Engineer: The target is a bacterial metal-dependent hydrolase, possibly a single domain of it. The site is a mostly helical, nonpolar patch edged by lysines and arginines, and the binder is an 80-residue minibinder.

Target sequence: MSRSSLYPEQQLQRRALAWALRLKVNPEKVVIERLPGKWGSCAPNGVVKFATDLAAMNDGFQDYVIVHELLHLRYRDHGKFFKAMMTAHVPDWREVEQELSNATTTRTLENRAVRREGSGPSKDES

Starting binder: SENELIILKNPEEWEYFLRALISEFLEEEDIEVDEDEREEVLEFLEEIAEILANDGEGYARMTKKRWYDILKDLLFDDDQ

This is the structural model for those sequences.
Amino acid sequence: MSRSSLYPEQQLQRRALAWALRLKVNPEKVVIERLPGKWGSCAPNGVVKFATDLAAMNDGFQDYVIVHELLHLRYRDHGKFFKAMMTAHVPDWREVEQELSNATTTRTLENRAVRREGSGPSKDES
Amino acid sequence: SENELIILKNPEEWEYFLRALISEFLEEEDIEVDEDEREEVLEFLEEIAEILANDGEGYARMTKKRWYDILKDLLFDDDQ
């Protein structure tokens, strides 16, 4: 029985923890769970959550969500410092936000999920 | 040019280069900031360089264009 493969949620959690180290932020906890209507959240007590179905999205979108929520550990609002950090680490973040605000959440999710089988990379092999 | 890759190798040289980058940007944009704001911007750019170096074998690598995009985020308000 193979035991060395990671579940997509575990891969997502490890990716988020790797980003936390890169960004030099210290989440109290990183949790993957169902989040109706959200891709992620950052609570004032330092608990950072990511939606279970984020694990099925492409790497670029995962990185956008992860960095966005982790930066709230350091920057409470979307002021100039938050935006500058997003630009430094996720340079096309404004395009991602525009896509989310223009489309219904469901349509945007379906487009990204479909791409995991096409020419896009598998999330479980990253 | 803005497509130029900038590689910051020696931490002692980062401050000098980043001050020059800030000054060049301010001159090109024809704006002035006081000393306190200039130091605040510098400290923030140094933080970015440290994060980049943490991921880049001790070297901070980023294009001039992205440095300028960061400076635009810090100095111009696009929250209209």
């Amino acid at each position: 029985m193979s035991r060395s493969s990671l579940y997509p949620e575990q891969q997502l959690q490890r990716r988020a923890l790797a980003w936390a180290l890169r960004l030099k932020v210290n989440p109290e906890k990183v949790v993957i769970e169902r989040l109706p209507g959200k891709w992620g959240s950052c609570a004032p007590n330092g608990v950072v959550k990511f939606a279970t179905d984020l694990a099925a999205m492409n790497d670029g979108f995962q990185d956008y969500v992860i960095v966005h929520e982790l930066l709230h550990l350091r920057y409470r609002d979307h002021g100039k410092f938050f935006k500058a950090m997003m630009t430094a680490h996720v340079p096309d973040w404004r395009e991602v936000e525009q896509e989310l605000s223009n489309a219904t959440t469901t349509r945007t999710l379906e487009n990204r999920a479909v791409r995991r089988e096409g020419s896009g990379p598998s999330k479980d092999e990253s | 040019s803005e497509n130029e890759l900038i590689i910051l190798k020696n931490p002692e040289e980062w401050e000098y280069f980043l001050r020059a980058l800030i000054s060049e940007f301010l001159e090109e944009e024809d704006i002035e900031v006081d000393e306190d704001e200039r130091e605040e911007v510098l400290e923030f750019l140094e933080e970015i360089a440290e994060i980049l170096a943490n991921d880049g074998e001790g070297y901070a690598r980023m294009t001039k264009k992205r440095w300028y995009d960061i400076l635009k985020d810090l100095l111009f308000d696009d929250d209209q």

Analyst: Every structure and binding outcome here is computed, with nothing measured. The binder's second and third helices cover the target's Phe81, Ala84, Met85 and Ala88, while its acidic residues meet the basic rim. Each step alters the binder and is compared with the reference, the best design so far.

Engineer: What does Arg66Leu + Leu74Tyr do? Arg66 touches the target's Thr87, Ala88 and Pro91 and hydrogen-bonds to the Ala88 backbone. Leu74 lies against the target's Lys80, Phe81 and Ala84.

Analyst: The calculation strongly disfavors it. Leu66 loses Ala88, Tyr74 keeps only Lys80, and the binder moves on the site. The lost hydrogen bond or the bulky ring could be responsible.

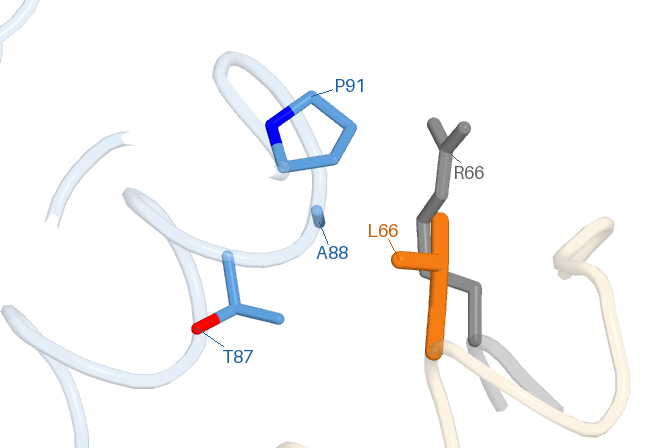
Arg66Leu beside target Thr87, Ala88 and Pro91, with the old side chain gray, the new one orange and target residues blue. Each close-up shows one of several predicted models, with close polar atoms joined by dashes; some don't hold up in repeat predictions, and the text doesn't count them.

Engineer: And Leu74Phe alone, against the same three target residues?

Analyst: It is predicted to bind much worse, and the binder cannot be placed reliably. Phenylalanine is hydrophobic too, so shape is the likely problem.

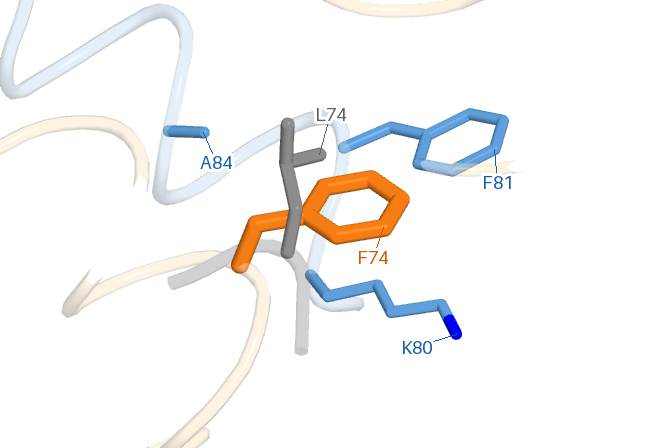
Leu74Phe with target Lys80, Phe81 and Ala84.

Engineer: What about Phe44Tyr + Asp73Glu? Phe44 contacts target Tyr75, Phe81, Ala84 and Met85. Asp73 touches target Lys83 and Ala84, hydrogen-bonds to Thr87 and forms a salt bridge with Arg94.

Analyst: That is expected to hurt badly. Glu73 preserves its contacts, but Tyr44 retains only Phe81. An added hydroxyl may suit this nonpolar patch poorly, though neither substitution is isolated.

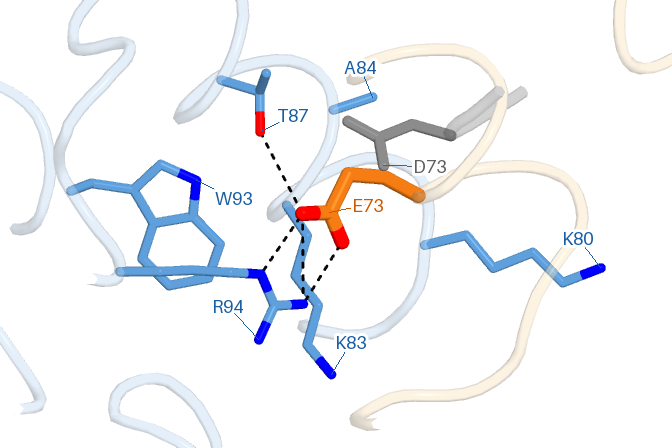
Asp73Glu with target Lys83, Ala84, Thr87 and Arg94.

Engineer: Take Asn54Ala + Arg66Gln + Asp73Val. Asn54 touches target Lys24 and hydrogen-bonds to the backbone of Leu21, while the other two bond to the target's Ala88, Thr87 and Arg94.

Analyst: Predicted binding is far worse. Ala54 only grazes Lys24, Gln66 hardly reaches Pro91, and Val73 makes only packing contacts. Several polar links vanish together, so the blame cannot be assigned.

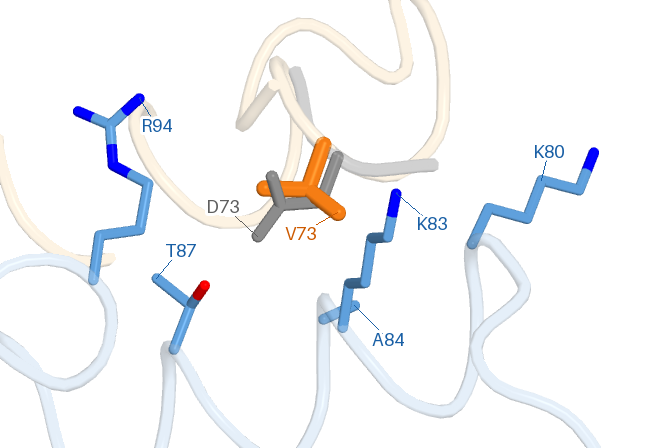
Asp73Val with target Lys80, Lys83, Ala84, Thr87 and Arg94.

Engineer: How does Asp55Gln + Asp73Leu fare? Asp55 pairs with target Arg22, and Asp73 with Thr87 and Arg94.

Analyst: It is predicted to be very harmful. Gln55 gains a hydrogen bond to target His89, but both salt bridges go, as does the bond to Thr87. Removing acids from beside a basic rim plausibly contributes.

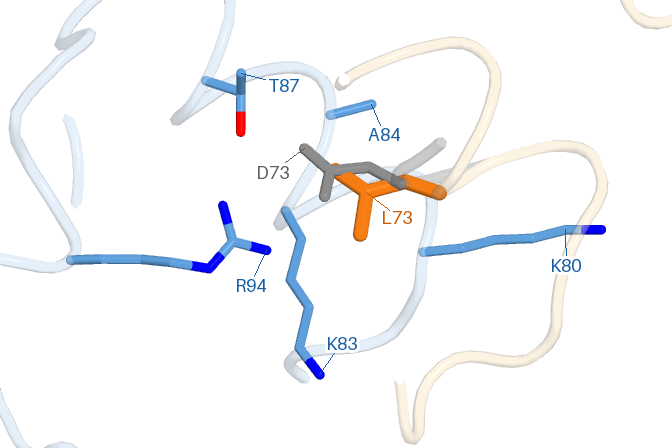
Asp73Leu with target Lys83, Ala84, Thr87 and Arg94.

Engineer: And Met62Val + Leu74Lys? Met62 just brushes target Ala88, and Leu74 sits by Lys80, Phe81 and Ala84.

Analyst: The pair is heavily disfavored by the calculation and gives no dependable arrangement. Lys74 would bring positive charge to a nonpolar spot beside the target's Lys80, a likely mismatch.

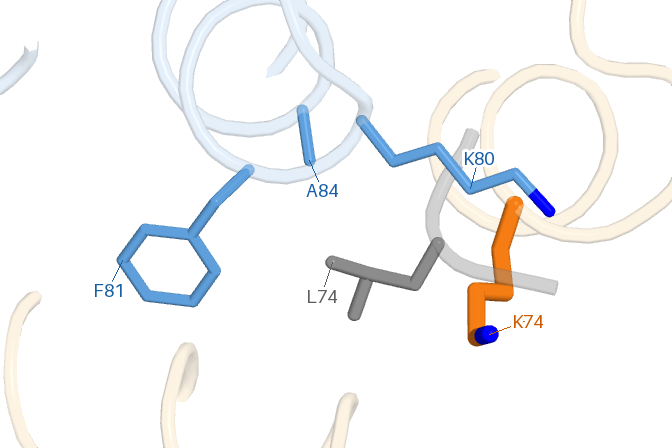
Leu74Lys with target Lys80, Phe81 and Ala84.

Engineer: What happens with Ile48Phe, where the isoleucine rests on target Met85 and Ala88?

Analyst: It is expected to hurt. Phe48 reaches target His89 but leaves Met85. The binder's Ile51 also loses Met85, and its Arg66 packs less well, suggesting that the ring crowds its neighbors.

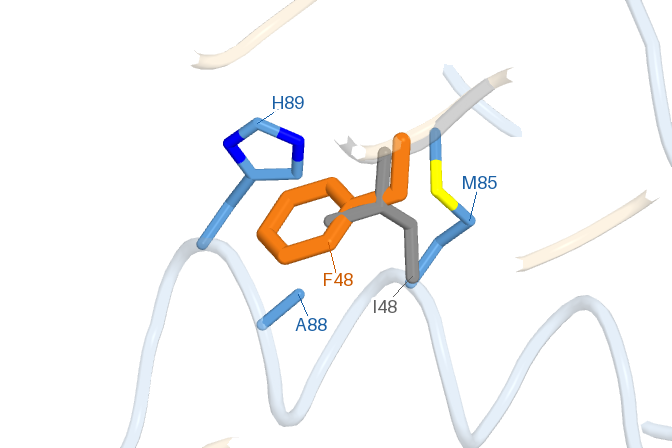
Ile48Phe with target Met85, Ala88 and His89.

Engineer: Consider Glu37Leu + Arg66Asn + Ile70Thr. Glu37 has no consistent partner, while Arg66 and Ile70 both cover target Thr87 and Ala88.

Analyst: This is predicted to bind far worse, with the binding mode left uncertain. Shorter polar side chains at 66 and 70 may cover that stretch poorly.

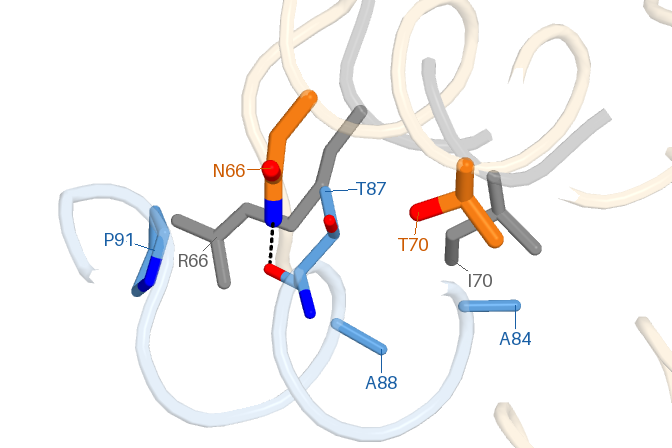
Arg66Asn + Ile70Thr with target Thr87, Ala88 and Pro91.

Engineer: And Ile48Val, at that contact with target Met85 and Ala88?

Analyst: The calculation favors it, and it becomes the reference. Val48 keeps both partners, so the contacts do not explain the gain. A slightly smaller side chain may simply fit more easily.

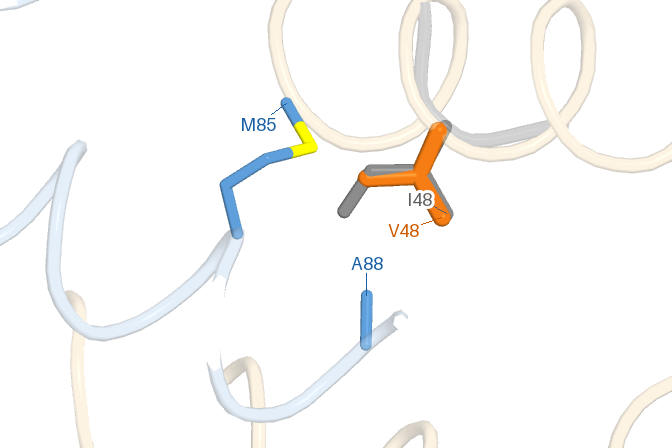
Ile48Val with target Met85 and Ala88.

Engineer: What about Asn54Ala + Asp73Val + Asp78Ala? Asn54 here bonds to the backbone of target Leu21 and Arg22. Both aspartates pair with target Arg94, and Asp73 also bonds to Thr87.

Analyst: The combination is expected to hurt greatly. All those polar links disappear, leaving Val73 against Lys83 and Ala84. A nonpolar residue at 73 again accompanies a large drop, though never alone.

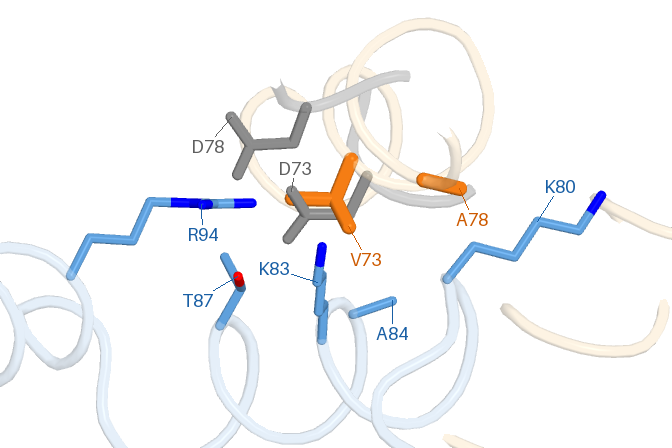
Asp73Val + Asp78Ala with target Lys83, Ala84, Thr87 and Arg94.

Engineer: How about Glu40Ile + Leu74Phe? Both original residues touch target Lys80 and Phe81, with Glu40 forming a salt bridge to the lysine.

Analyst: Much worse binding is predicted. Ile40 loses contact, Phe74 holds only Lys80, and the binder shifts, taking its Phe44 off target Ala84 and Met85. This resembles the step with Tyr74 and suggests a ring there displaces the helices.

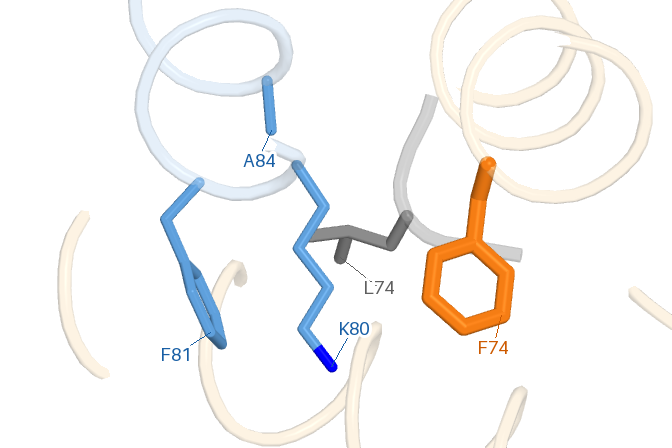
Leu74Phe with target Lys80, Phe81 and Ala84.

Engineer: And Ile51Leu + Phe76Val? Ile51 contacts target Leu23, Met85 and His89, while Phe76, in a loop, has no regular partner.

Analyst: The pair is predicted to be helpful, and both join the reference. Leu51 adds target Lys24, and Val76 stays out of contact. The binder's Glu50 and Asp78 gain salt bridges to target Lys24 and Lys83, while its Glu40 loses one to Lys80. Leucine's shape may fit better, but the loop substitution could also contribute.

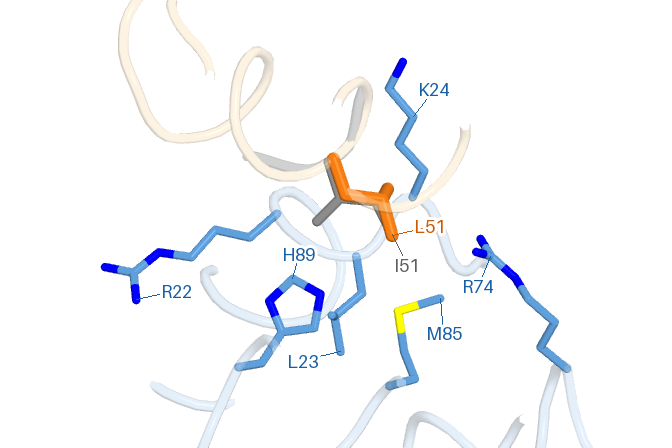
Ile51Leu with target Leu23, Lys24, Met85 and His89.

Engineer: What does Asp78Ala do alone, given that salt bridge to target Lys83?

Analyst: It is predicted to be harmless, and the reference stays. Ala78 has no lasting contact, so this loop salt bridge seems dispensable.

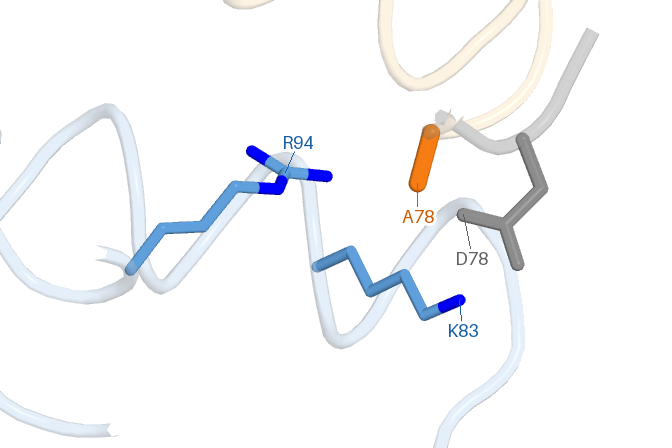
Asp78Ala with target Lys83 and Arg94.

Engineer: Take Glu47Phe + Leu52Phe + Asn54Ala. Glu47 pairs with target Arg74 and touches Met85, Leu52 has no steady partner, and Asn54 bonds to the backbone of target Leu21 and Arg22.

Analyst: This is predicted to bind better, and all three carry forward. Phe47 lies against Arg74 and Met85, Phe52 reaches target Ala88 and His89, and Ala54 only skims Lys24. Added nonpolar coverage may outweigh the lost polar bonds, though no substitution earns the credit alone. With Ala54 and Ala78 each tolerated somewhere, Val73 looks the likelier cause of the drop when those three came together.

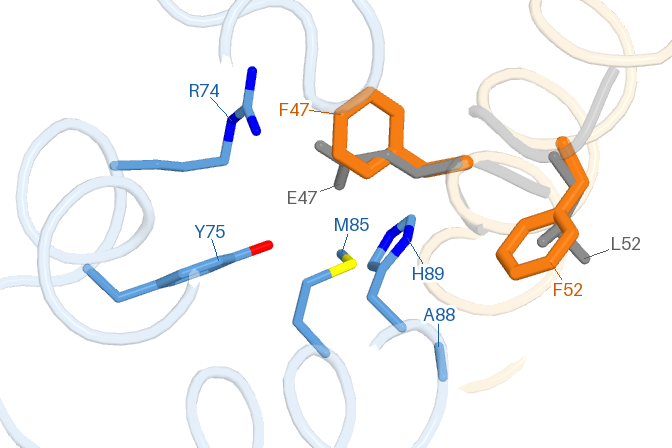
Glu47Phe + Leu52Phe with target Arg74, Met85, Ala88 and His89.

Engineer: And Val48Ala + Phe52Met? Val48 now touches target Met85, and Phe52 covers Ala88 and His89.

Analyst: The calculation disfavors that. Both new side chains make only faint contact with those partners, probably leaving the patch underfilled.

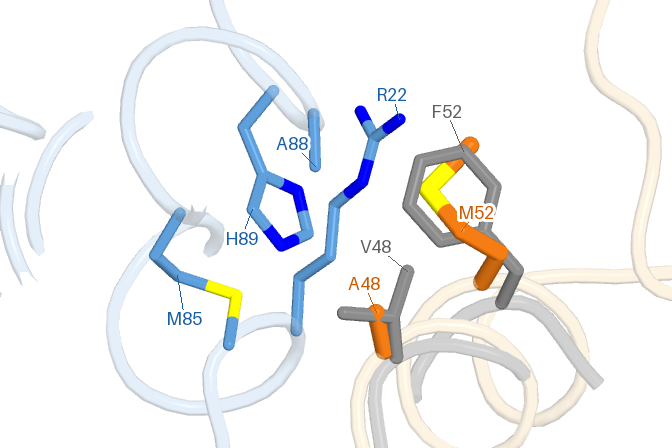
Val48Ala + Phe52Met with target Met85, Ala88 and His89.

Engineer: What about Asp69Leu + Leu74Lys? Asp69 grazes target Thr87, and Leu74 still meets Lys80, Phe81 and Ala84.

Analyst: It is expected to be very harmful, and no trustworthy complex emerges. Both steps containing Lys74 end this way, which points toward the lysine without isolating it.

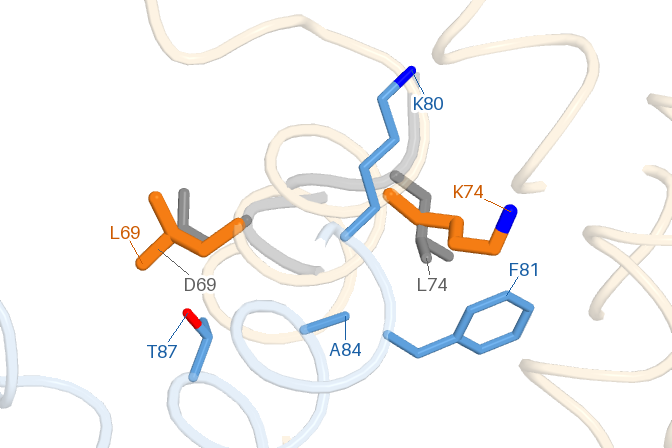
Asp69Leu + Leu74Lys with target Lys80, Phe81, Ala84 and Thr87.

Engineer: How does Phe44Arg + Leu51Lys + Ile70Leu fare? Phe44 covers target Phe81, Ala84 and Met85, Leu51 meets Lys24, Met85 and His89, and Ile70 touches Thr87 and Ala88.

Analyst: It is predicted to bind far worse, with no reliable placement. Positive charges replacing nonpolar contacts on an already basic site are the likely reason, and the effect of Leu70 cannot be separated.

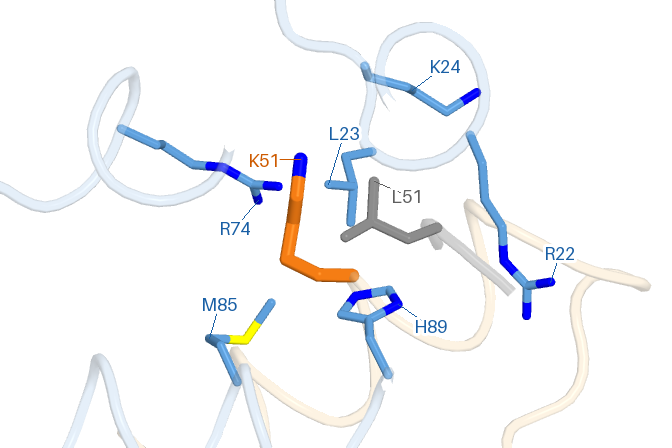
Leu51Lys with target Leu23, Lys24, Met85 and His89.

Engineer: And Glu37Asp + Asp73Asn? Glu37 now pairs with target Lys80, and Asp73 still bonds to Thr87 and Arg94.

Analyst: Predicted binding is about unchanged, so neither is kept. Both salt bridges go, but Asn73 retains the Thr87 hydrogen bond and the binder's Asp77 picks up Arg94. That hydrogen bond, which valine and leucine cannot make, may matter more than charge at 73.

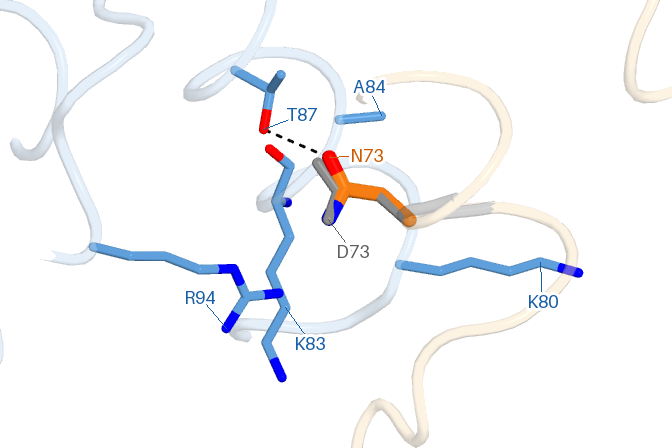
Asp73Asn with target Lys83, Ala84, Thr87 and Arg94.

Engineer: What about Glu37Tyr, at the same salt bridge with target Lys80?

Analyst: It is expected to make little difference, and the reference stands. Tyr37 touches target Phe81, while the binder's Glu40 also loses its bridge to Lys80. The new packing may offset those losses, or the bridges may contribute little.

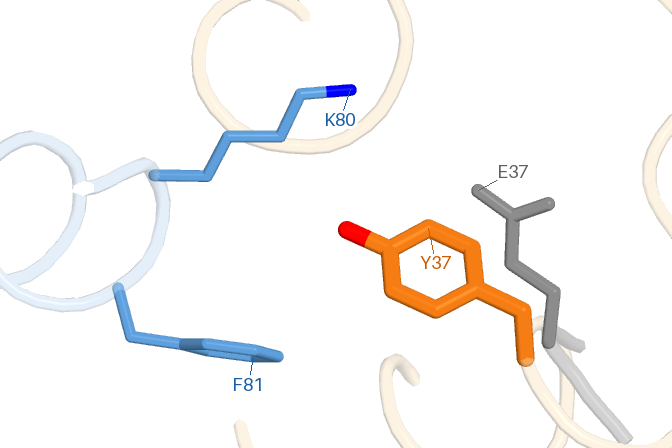
Glu37Tyr with target Lys80 and Phe81.

Engineer: Which design comes out best overall?

Analyst: The one carrying Glu47Phe + Ile48Val + Ile51Leu + Leu52Phe + Asn54Ala + Phe76Val. It is predicted to bind far better than the start, with a confidently modelled interface.

Final binder: SENELIILKNPEEWEYFLRALISEFLEEEDIEVDEDEREEVLEFLEFVAELFAADGEGYARMTKKRWYDILKDLLVDDDQ

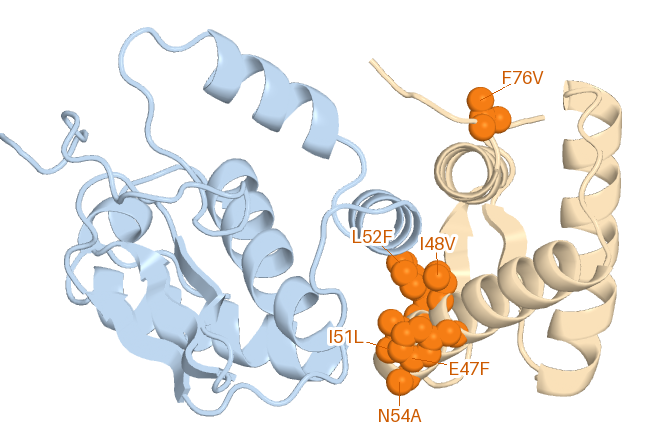
The whole final complex, with the target pale blue, the binder pale orange and side chains that differ from the start as orange spheres.

Engineer: So what does this target want from a binder?

Analyst: The predictions favor well-fitted nonpolar coverage of the target's Phe81, Ala84, Met85, Ala88 and His89. On the binder's second helix, that means phenylalanine at 44, 47 and 52, valine at 48 and leucine at 51, though only valine's benefit is isolated. On the third, they favor Leu74 and retaining Ile70, along with Arg66 for its bond to the target backbone. Position 73 appears to need a short polar side chain, aspartate or asparagine, that bonds to target Thr87.

Acids suit the basic rim, but the salt bridges from binder positions 37 and 78 look optional. The predictions argue against rings at 48 or 74 and, less directly, against nonpolar residues at 73, trimming 48 and 52 together, and positive charges at 44, 51 or 74.